A binder at this site had to contend with a mixed surface: a largely helical face on which charged side chains and histidines lay among small aliphatic residues and tryptophans. The target was a TipAS antibiotic-recognition domain-containing protein from Actinomycetes, and the binder was a nanobody. All structures and effects on binding were computed, not measured.

Target sequence: MDVMLQGFNDAYEAEVVERWGRAAFEASNQWWHGKSVHQQLDWKSNAEALLTRWREIQEEGHEPDSVVAQEHAAVHLDWFAAIPGTPMHDGDEEKSAAMLLGAADQYESDPDFHLSFGGAAAARFAAAALRSHVQQH

Starting nanobody: QVQLVESGGGLVQPGGSLRLSCAASGSVSSFIAIGWYRQAPGEQRESVASMLRRYSPLYADSVKGRFTISRDNAKNTVALQMNSLKPEDTAVYYCHAEELSGGKYYQYWGQGTQVTVSS

In silico complex, binder last:
């Protein structure tokens, strides 16, 4: 992979295979590599827009369990569902909850995700909102 | 391009009721979320109620028990039944929807309809 987002999956092959299986890794990886460079850049831009909305909600002072935050949690979960190999894509509710909680942990703790959200506060807010979503569903 | 058109706003006395309707040019069942925001003059826009594609509707604490959101797939509309209205409910009410289309995130906003609760 020669774009920023595709290096993300390639660098994590062993972890993804251990946690989710080789078929899941290969489905996501093949889907990503099937995109043109333009399509990969479009996906990155869409992902940035998703994270920017989390920052806007956080900056407006909303709570993680608020209607606006939980609306966006539903959007975020559907964003995962568009990726082949994810449990969201396959409709596996239990594994989907586990993956979403894992994403929340990464968003809260990983400085690279803090930067991607535009700040640690936005990333921690998104993590809290995603955890709240799992608890309610 | 999706368009959302609100109707049903107006002037009502405290304790009264109104029913807002949002007509969509795209299928309302396809949105991940479709619902209502409101904004009073000089205040932040706030989410009031949301119809989620996969989950039960959500309500702001300030309107729970008084407002009900519903979907009419045959008419392709989402409605907000507002009962026991208070002066604090005075605002412009906006229909809002979110979707992913071709993997892209989109938000849509209506033009707004005024609700005024006053003697």

Residues were numbered sequentially along each chain, not by an antibody scheme. Each mutant was made from and compared with the reference, the best design up to that point.

E98L, in CDR3, was predicted to bind more tightly and became the reference. The binder's Glu98 had hydrogen-bonded to target His72 and rested against Val75, but it also lay close to the like charge of target Glu71. Leucine made no steady contact in this model, so the gain probably came from relieving that repulsion.

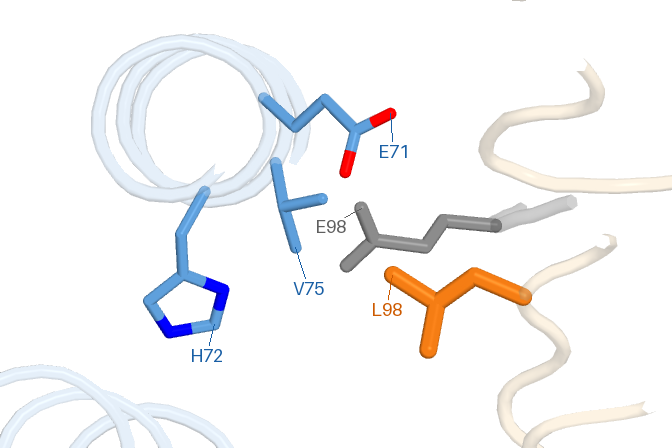
E98L, with the old side chain in gray, the new one in orange and target Glu71, His72 and Val75 in blue. Throughout, dashed lines are the polar contacts of just the one model drawn; some don't hold up in repeat predictions, and the text doesn't count them.

S50G, in CDR2, was predicted to bind far more weakly. The binder's Ser50 had packed against target Glu71 and hydrogen-bonded to it. With glycine, the complex could not be modelled with confidence, so the cause remained uncertain, although losing a hydroxyl partner for that carboxylate was a plausible one.

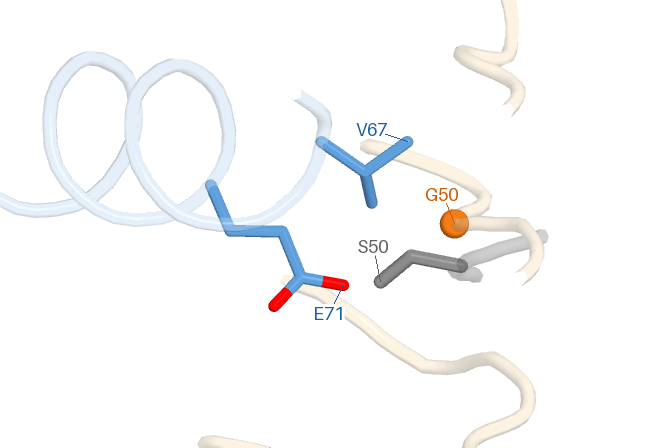
S50G beside target Val67 and Glu71.

For L58N, also in CDR2, predicted binding was much weaker. Leucine had covered target Val67, Gln70 and Glu71, whereas asparagine only grazed Gln70. A polar amide was presumably a poor substitute for a branched hydrocarbon on this part of the helix.

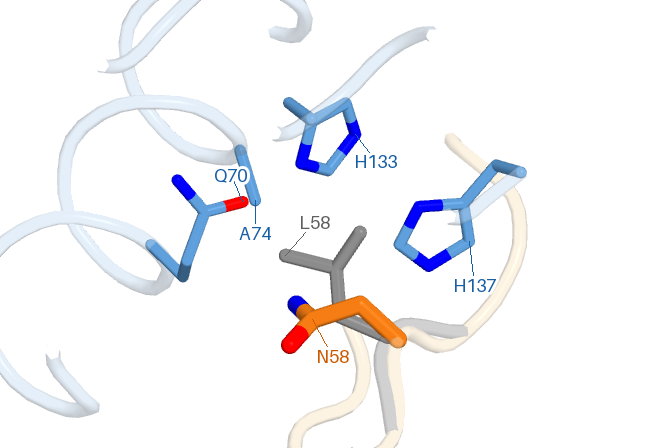
L58N near target Gln70, Ala74, His133 and His137, with the old binder overlaid on the new pose.

I32T, in CDR1, was predicted to bind far more tightly and was carried forward with E98L. Isoleucine had touched target Val75. Threonine kept that contact, reached Ala74 and Asp78, and hydrogen-bonded to Asp78. Bearing both a methyl and a hydroxyl, it appeared well suited to a spot where nonpolar surface met a carboxylate. The framework residue Tyr37 also regained a hydrogen bond to target Glu71 that had lapsed with E98L.

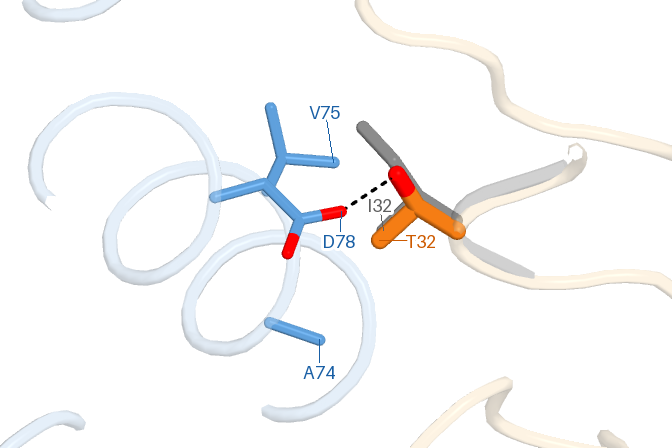
I32T against target Ala74, Val75 and Asp78, with the old binder overlaid on the new pose.

S56K left predicted binding essentially unchanged and was not kept. At this CDR2 position, serine had brushed target His137, and lysine skimmed Gln136 and His137. The added charge found no firm partner at the rim of the site.

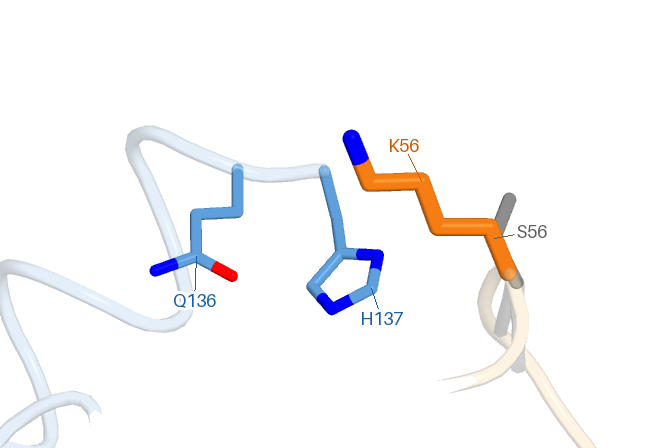
S56K near target Gln136 and His137.

Y55T, in CDR2, was predicted to bind about as tightly as the reference, which was retained. Tyrosine had lain against target Leu77, His133 and His137. Threonine reached only His137 but hydrogen-bonded to it, while the binder's Arg54 picked up Leu77. Either these changes balanced, or the ring had contributed little.

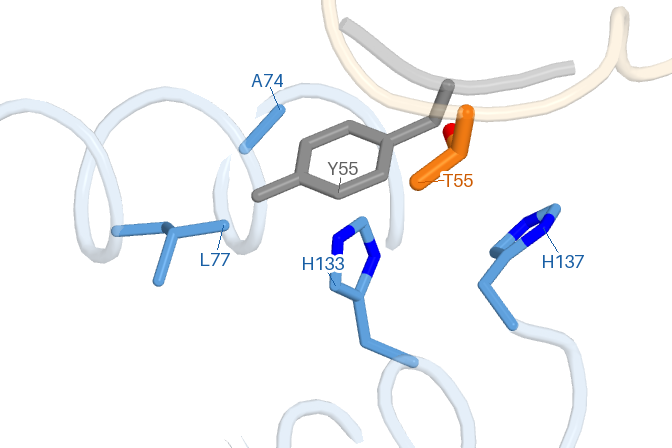
Y55T among target Ala74, Leu77, His133 and His137.

The T32E mutant was predicted to bind more weakly. Glutamate gave up threonine's packing and its hydrogen bond to target Asp78, keeping only a faint contact with Val75. The binder's Arg53 also lost its salt bridge to Asp78, and its Tyr37 no longer hydrogen-bonded to target Glu71. As at position 98, a carboxylate seemed to be unwelcome near the target's own acids.

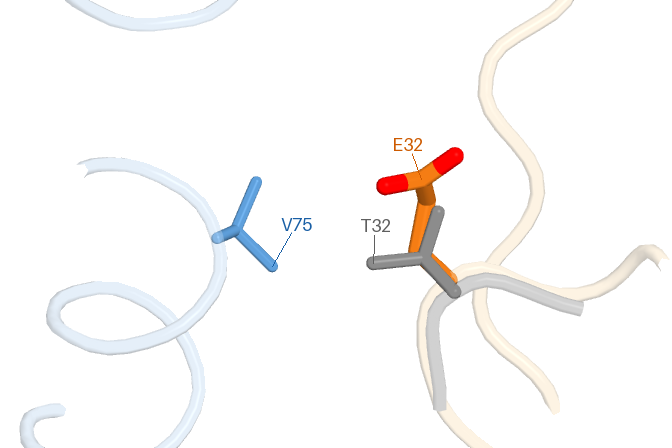
T32E near target Val75, with the old binder overlaid on the new pose.

L100Q, in CDR3, made no appreciable difference to predicted binding and was set aside. Like leucine, glutamine packed against target Asp78 and Trp79, and it added a hydrogen bond to the Asp78 backbone. That bond may only have repaid the cost of drawing an amide out of water.

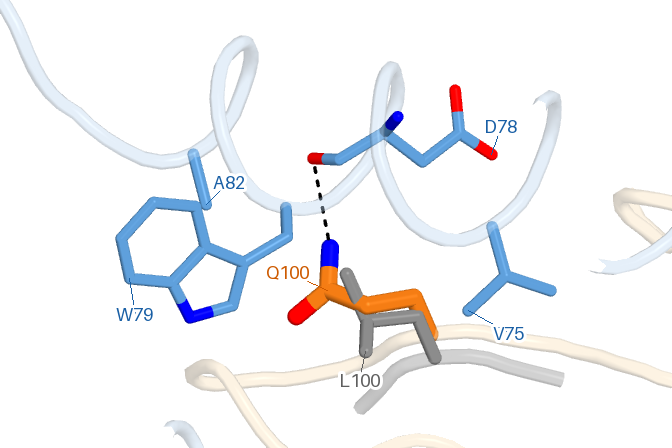
L100Q with target Val75, Asp78, Trp79 and Ala82.

S56D+L100D+G103L was predicted to bind far more weakly. The binder's Asp56, like the serine before it, was marginal to target His137. In CDR3, Asp100 lost leucine's packing on target Asp78 and Trp79, and Leu103 reached the target as tenuously as glycine had. The loop also loosened elsewhere, as Gly102 and Lys104 let go of target Asn46 and Tyr105 left the target's Arg53. Repulsion between Asp100 and target Asp78 was a reasonable suspect, but no single mutation could be blamed.

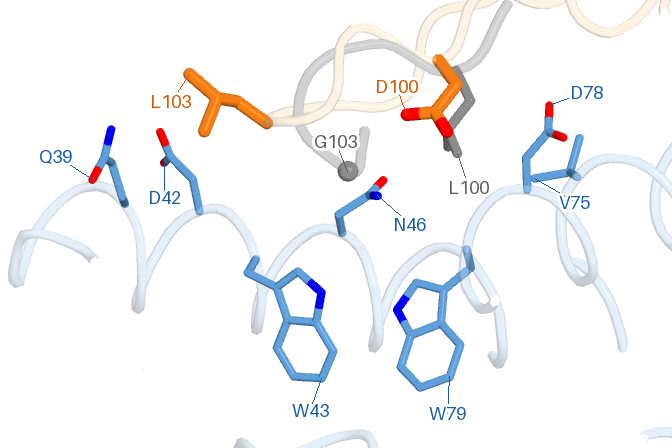
L100D and G103L near target Asn46, Asp78 and Trp79.

With Y59W, in CDR2, predicted binding stayed level and the reference stood. Tyrosine had made only glancing contact with target Val67, and the larger indole reached no further.

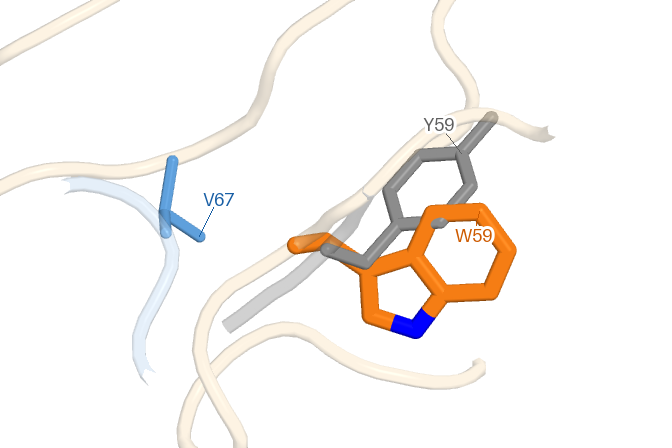
Y59W beside target Val67.

Y59F was likewise predicted to bind much as the reference did, and was not adopted. Phenylalanine remained at the fringe of target Val67, suggesting that the tyrosine hydroxyl did little for the interface.

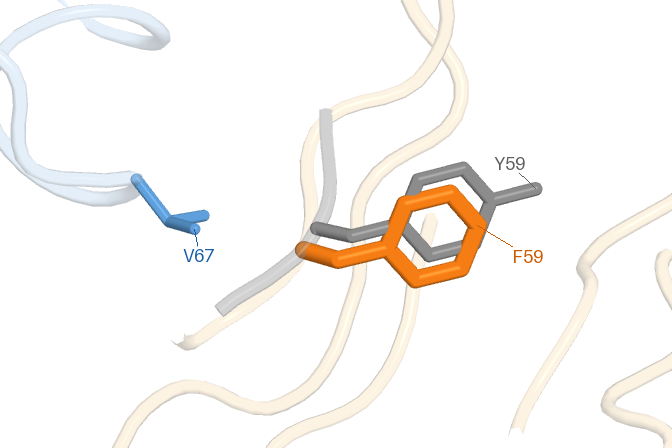
Y59F beside target Val67.

S50A+L98F+Y105D was predicted to bind much more weakly. The binder's Ala50 still touched target Glu71 but could not hydrogen-bond to it. Phe98 packed on target Glu71 and Val75, as Leu98 by then did. In CDR3, replacing Tyr105 with aspartate preserved contact with target Val75 but lost the target's Arg53 and His72, and no salt bridge to that arginine appeared. The missing hydroxyl at 50 and the missing ring at 105 could each have contributed, but their effects were not separated.

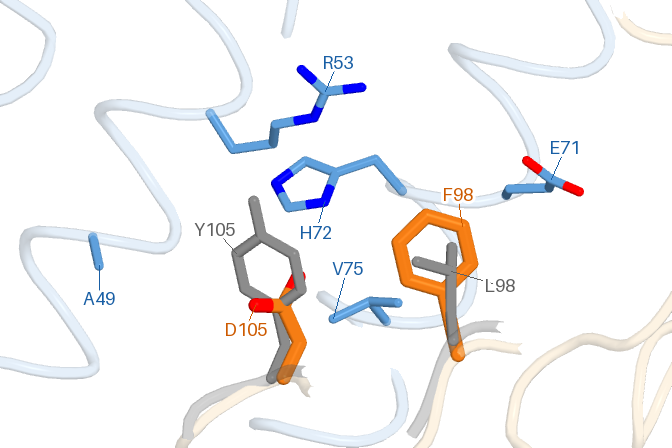
Y105D and L98F with target Ala49, Arg53, Glu71, His72 and Val75.

F31L+R54K+Y105W was predicted to bind more tightly, and all three mutations entered the reference. Neither phenylalanine nor leucine at CDR1 position 31 engaged the target steadily, and the binder's Lys54 lacked the salt bridge that Arg54 had made with target Asp78. Trp105 gave up target His72, kept the target's Arg53 and Val75, and both packed on Ala49 and hydrogen-bonded to its backbone. An indole, with its broad face and NH donor, offered the most visible explanation, though Y105W was not tested alone.

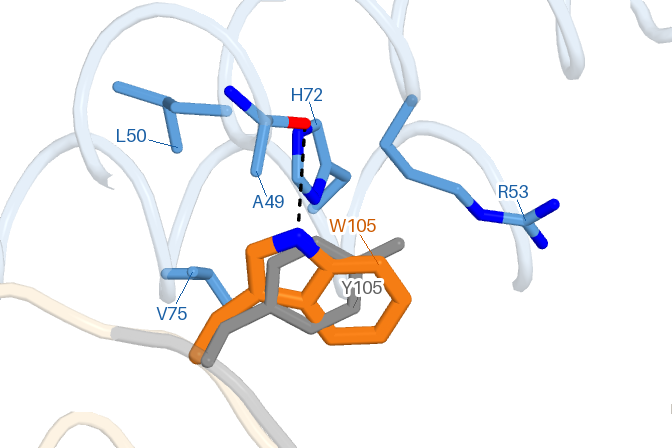
Y105W against target Ala49, Leu50, Arg53, His72 and Val75.

Y55E was predicted to bind neither more tightly nor more weakly, and tyrosine was retained. The ring's contacts with target Leu77, His133 and His137 disappeared, and glutamate formed no lasting ones. Taken with Y55T, this suggested that the patch added little, however well covered it looked.

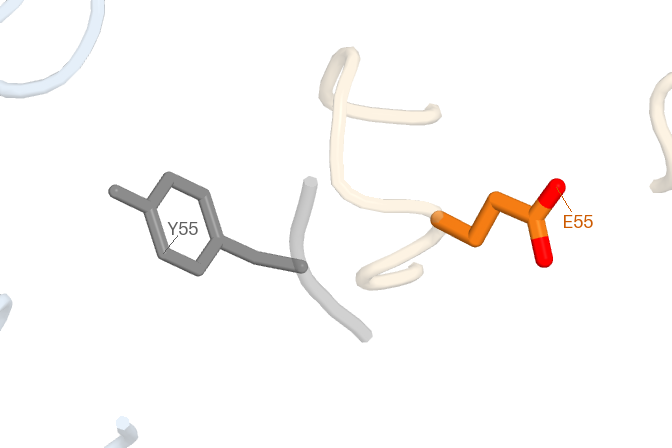
Y55E, with the old binder overlaid on the new pose and no target residue close enough to be drawn.

For Y59V, predicted binding was about the same, so the reference did not change. Valine was as peripheral to target Val67 as the aromatic residues had been. The binder's Lys54 formed a salt bridge with target Asp78 in this model, without evident benefit.

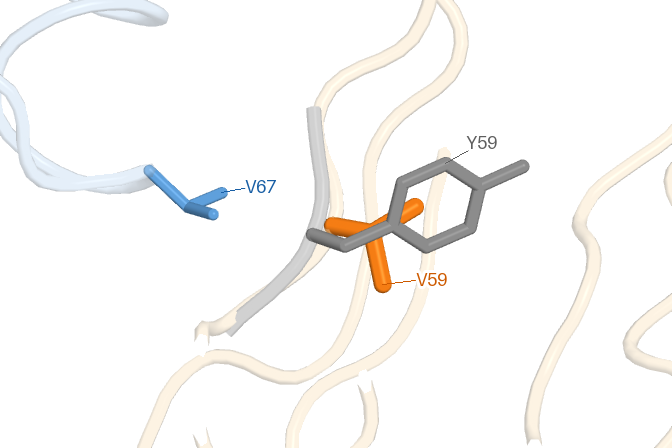
Y59V beside target Val67.

T32P+A33L+R53I was predicted to bind far more weakly. The binder's Pro32 lost threonine's hydrogen bond to target Asp78 and its packing on Ala74 and Val75. Its CDR1 neighbour Leu33 added target Val75 to alanine's contact with Glu71. In CDR2, Ile53 had only a backbone hydrogen bond to target Asp78 in place of arginine's salt bridge. The pose shifted, and framework residues Tyr37 and Ser47 lost target Val68 and Val67, respectively. Stripping Asp78 of its polar side-chain partners, or crowding at position 33, might have been responsible.

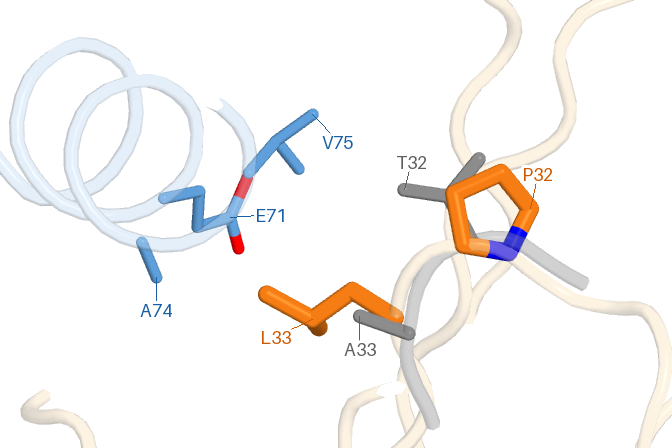
T32P and A33L near target Glu71, Ala74 and Val75, with the old binder overlaid on the new pose.

The best design overall was F31L+I32T+R54K+E98L+Y105W. It was predicted to bind far more tightly than the starting nanobody, and its interface was modelled with confidence.

Final nanobody: QVQLVESGGGLVQPGGSLRLSCAASGSVSSLTAIGWYRQAPGEQRESVASMLRKYSPLYADSVKGRFTISRDNAKNTVALQMNSLKPEDTAVYYCHALELSGGKWYQYWGQGTQVTVSS

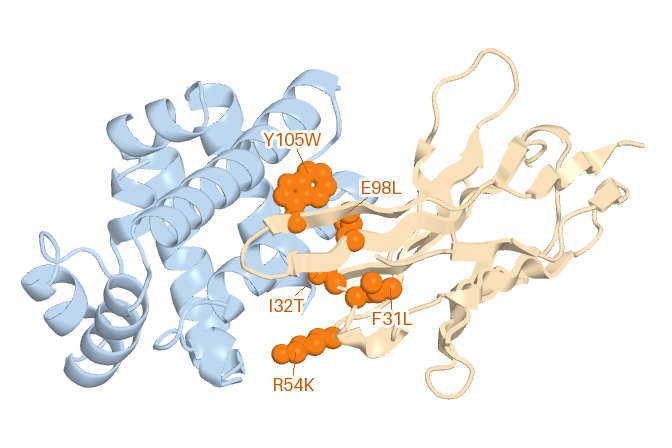
The final complex, with the target in pale blue, the binder in pale orange and the side chains that differ from the start as orange spheres.

Overall, the predictions favored a binder that gave the target's acids hydrogen-bond donors and covered the nonpolar surface around them. On the binder, this meant small hydroxyl-bearing residues at 32 and 50, facing target Asp78 and Glu71, and leucine at 58 over target Val67 and Gln70. CDR3 did well with leucine at 98 and either leucine or glutamine at 100. A large aromatic at 105 and arginine at 53 also appeared useful, although both were varied only in combination. Binder positions 55, 56 and 59 tolerated the single substitutions tried and gained nothing from them. The predictions argued against removing the hydroxyl at 50, placing a polar amide at 58, and bringing a carboxylate close to target Glu71 or Asp78, as at 32, 98 and possibly 100.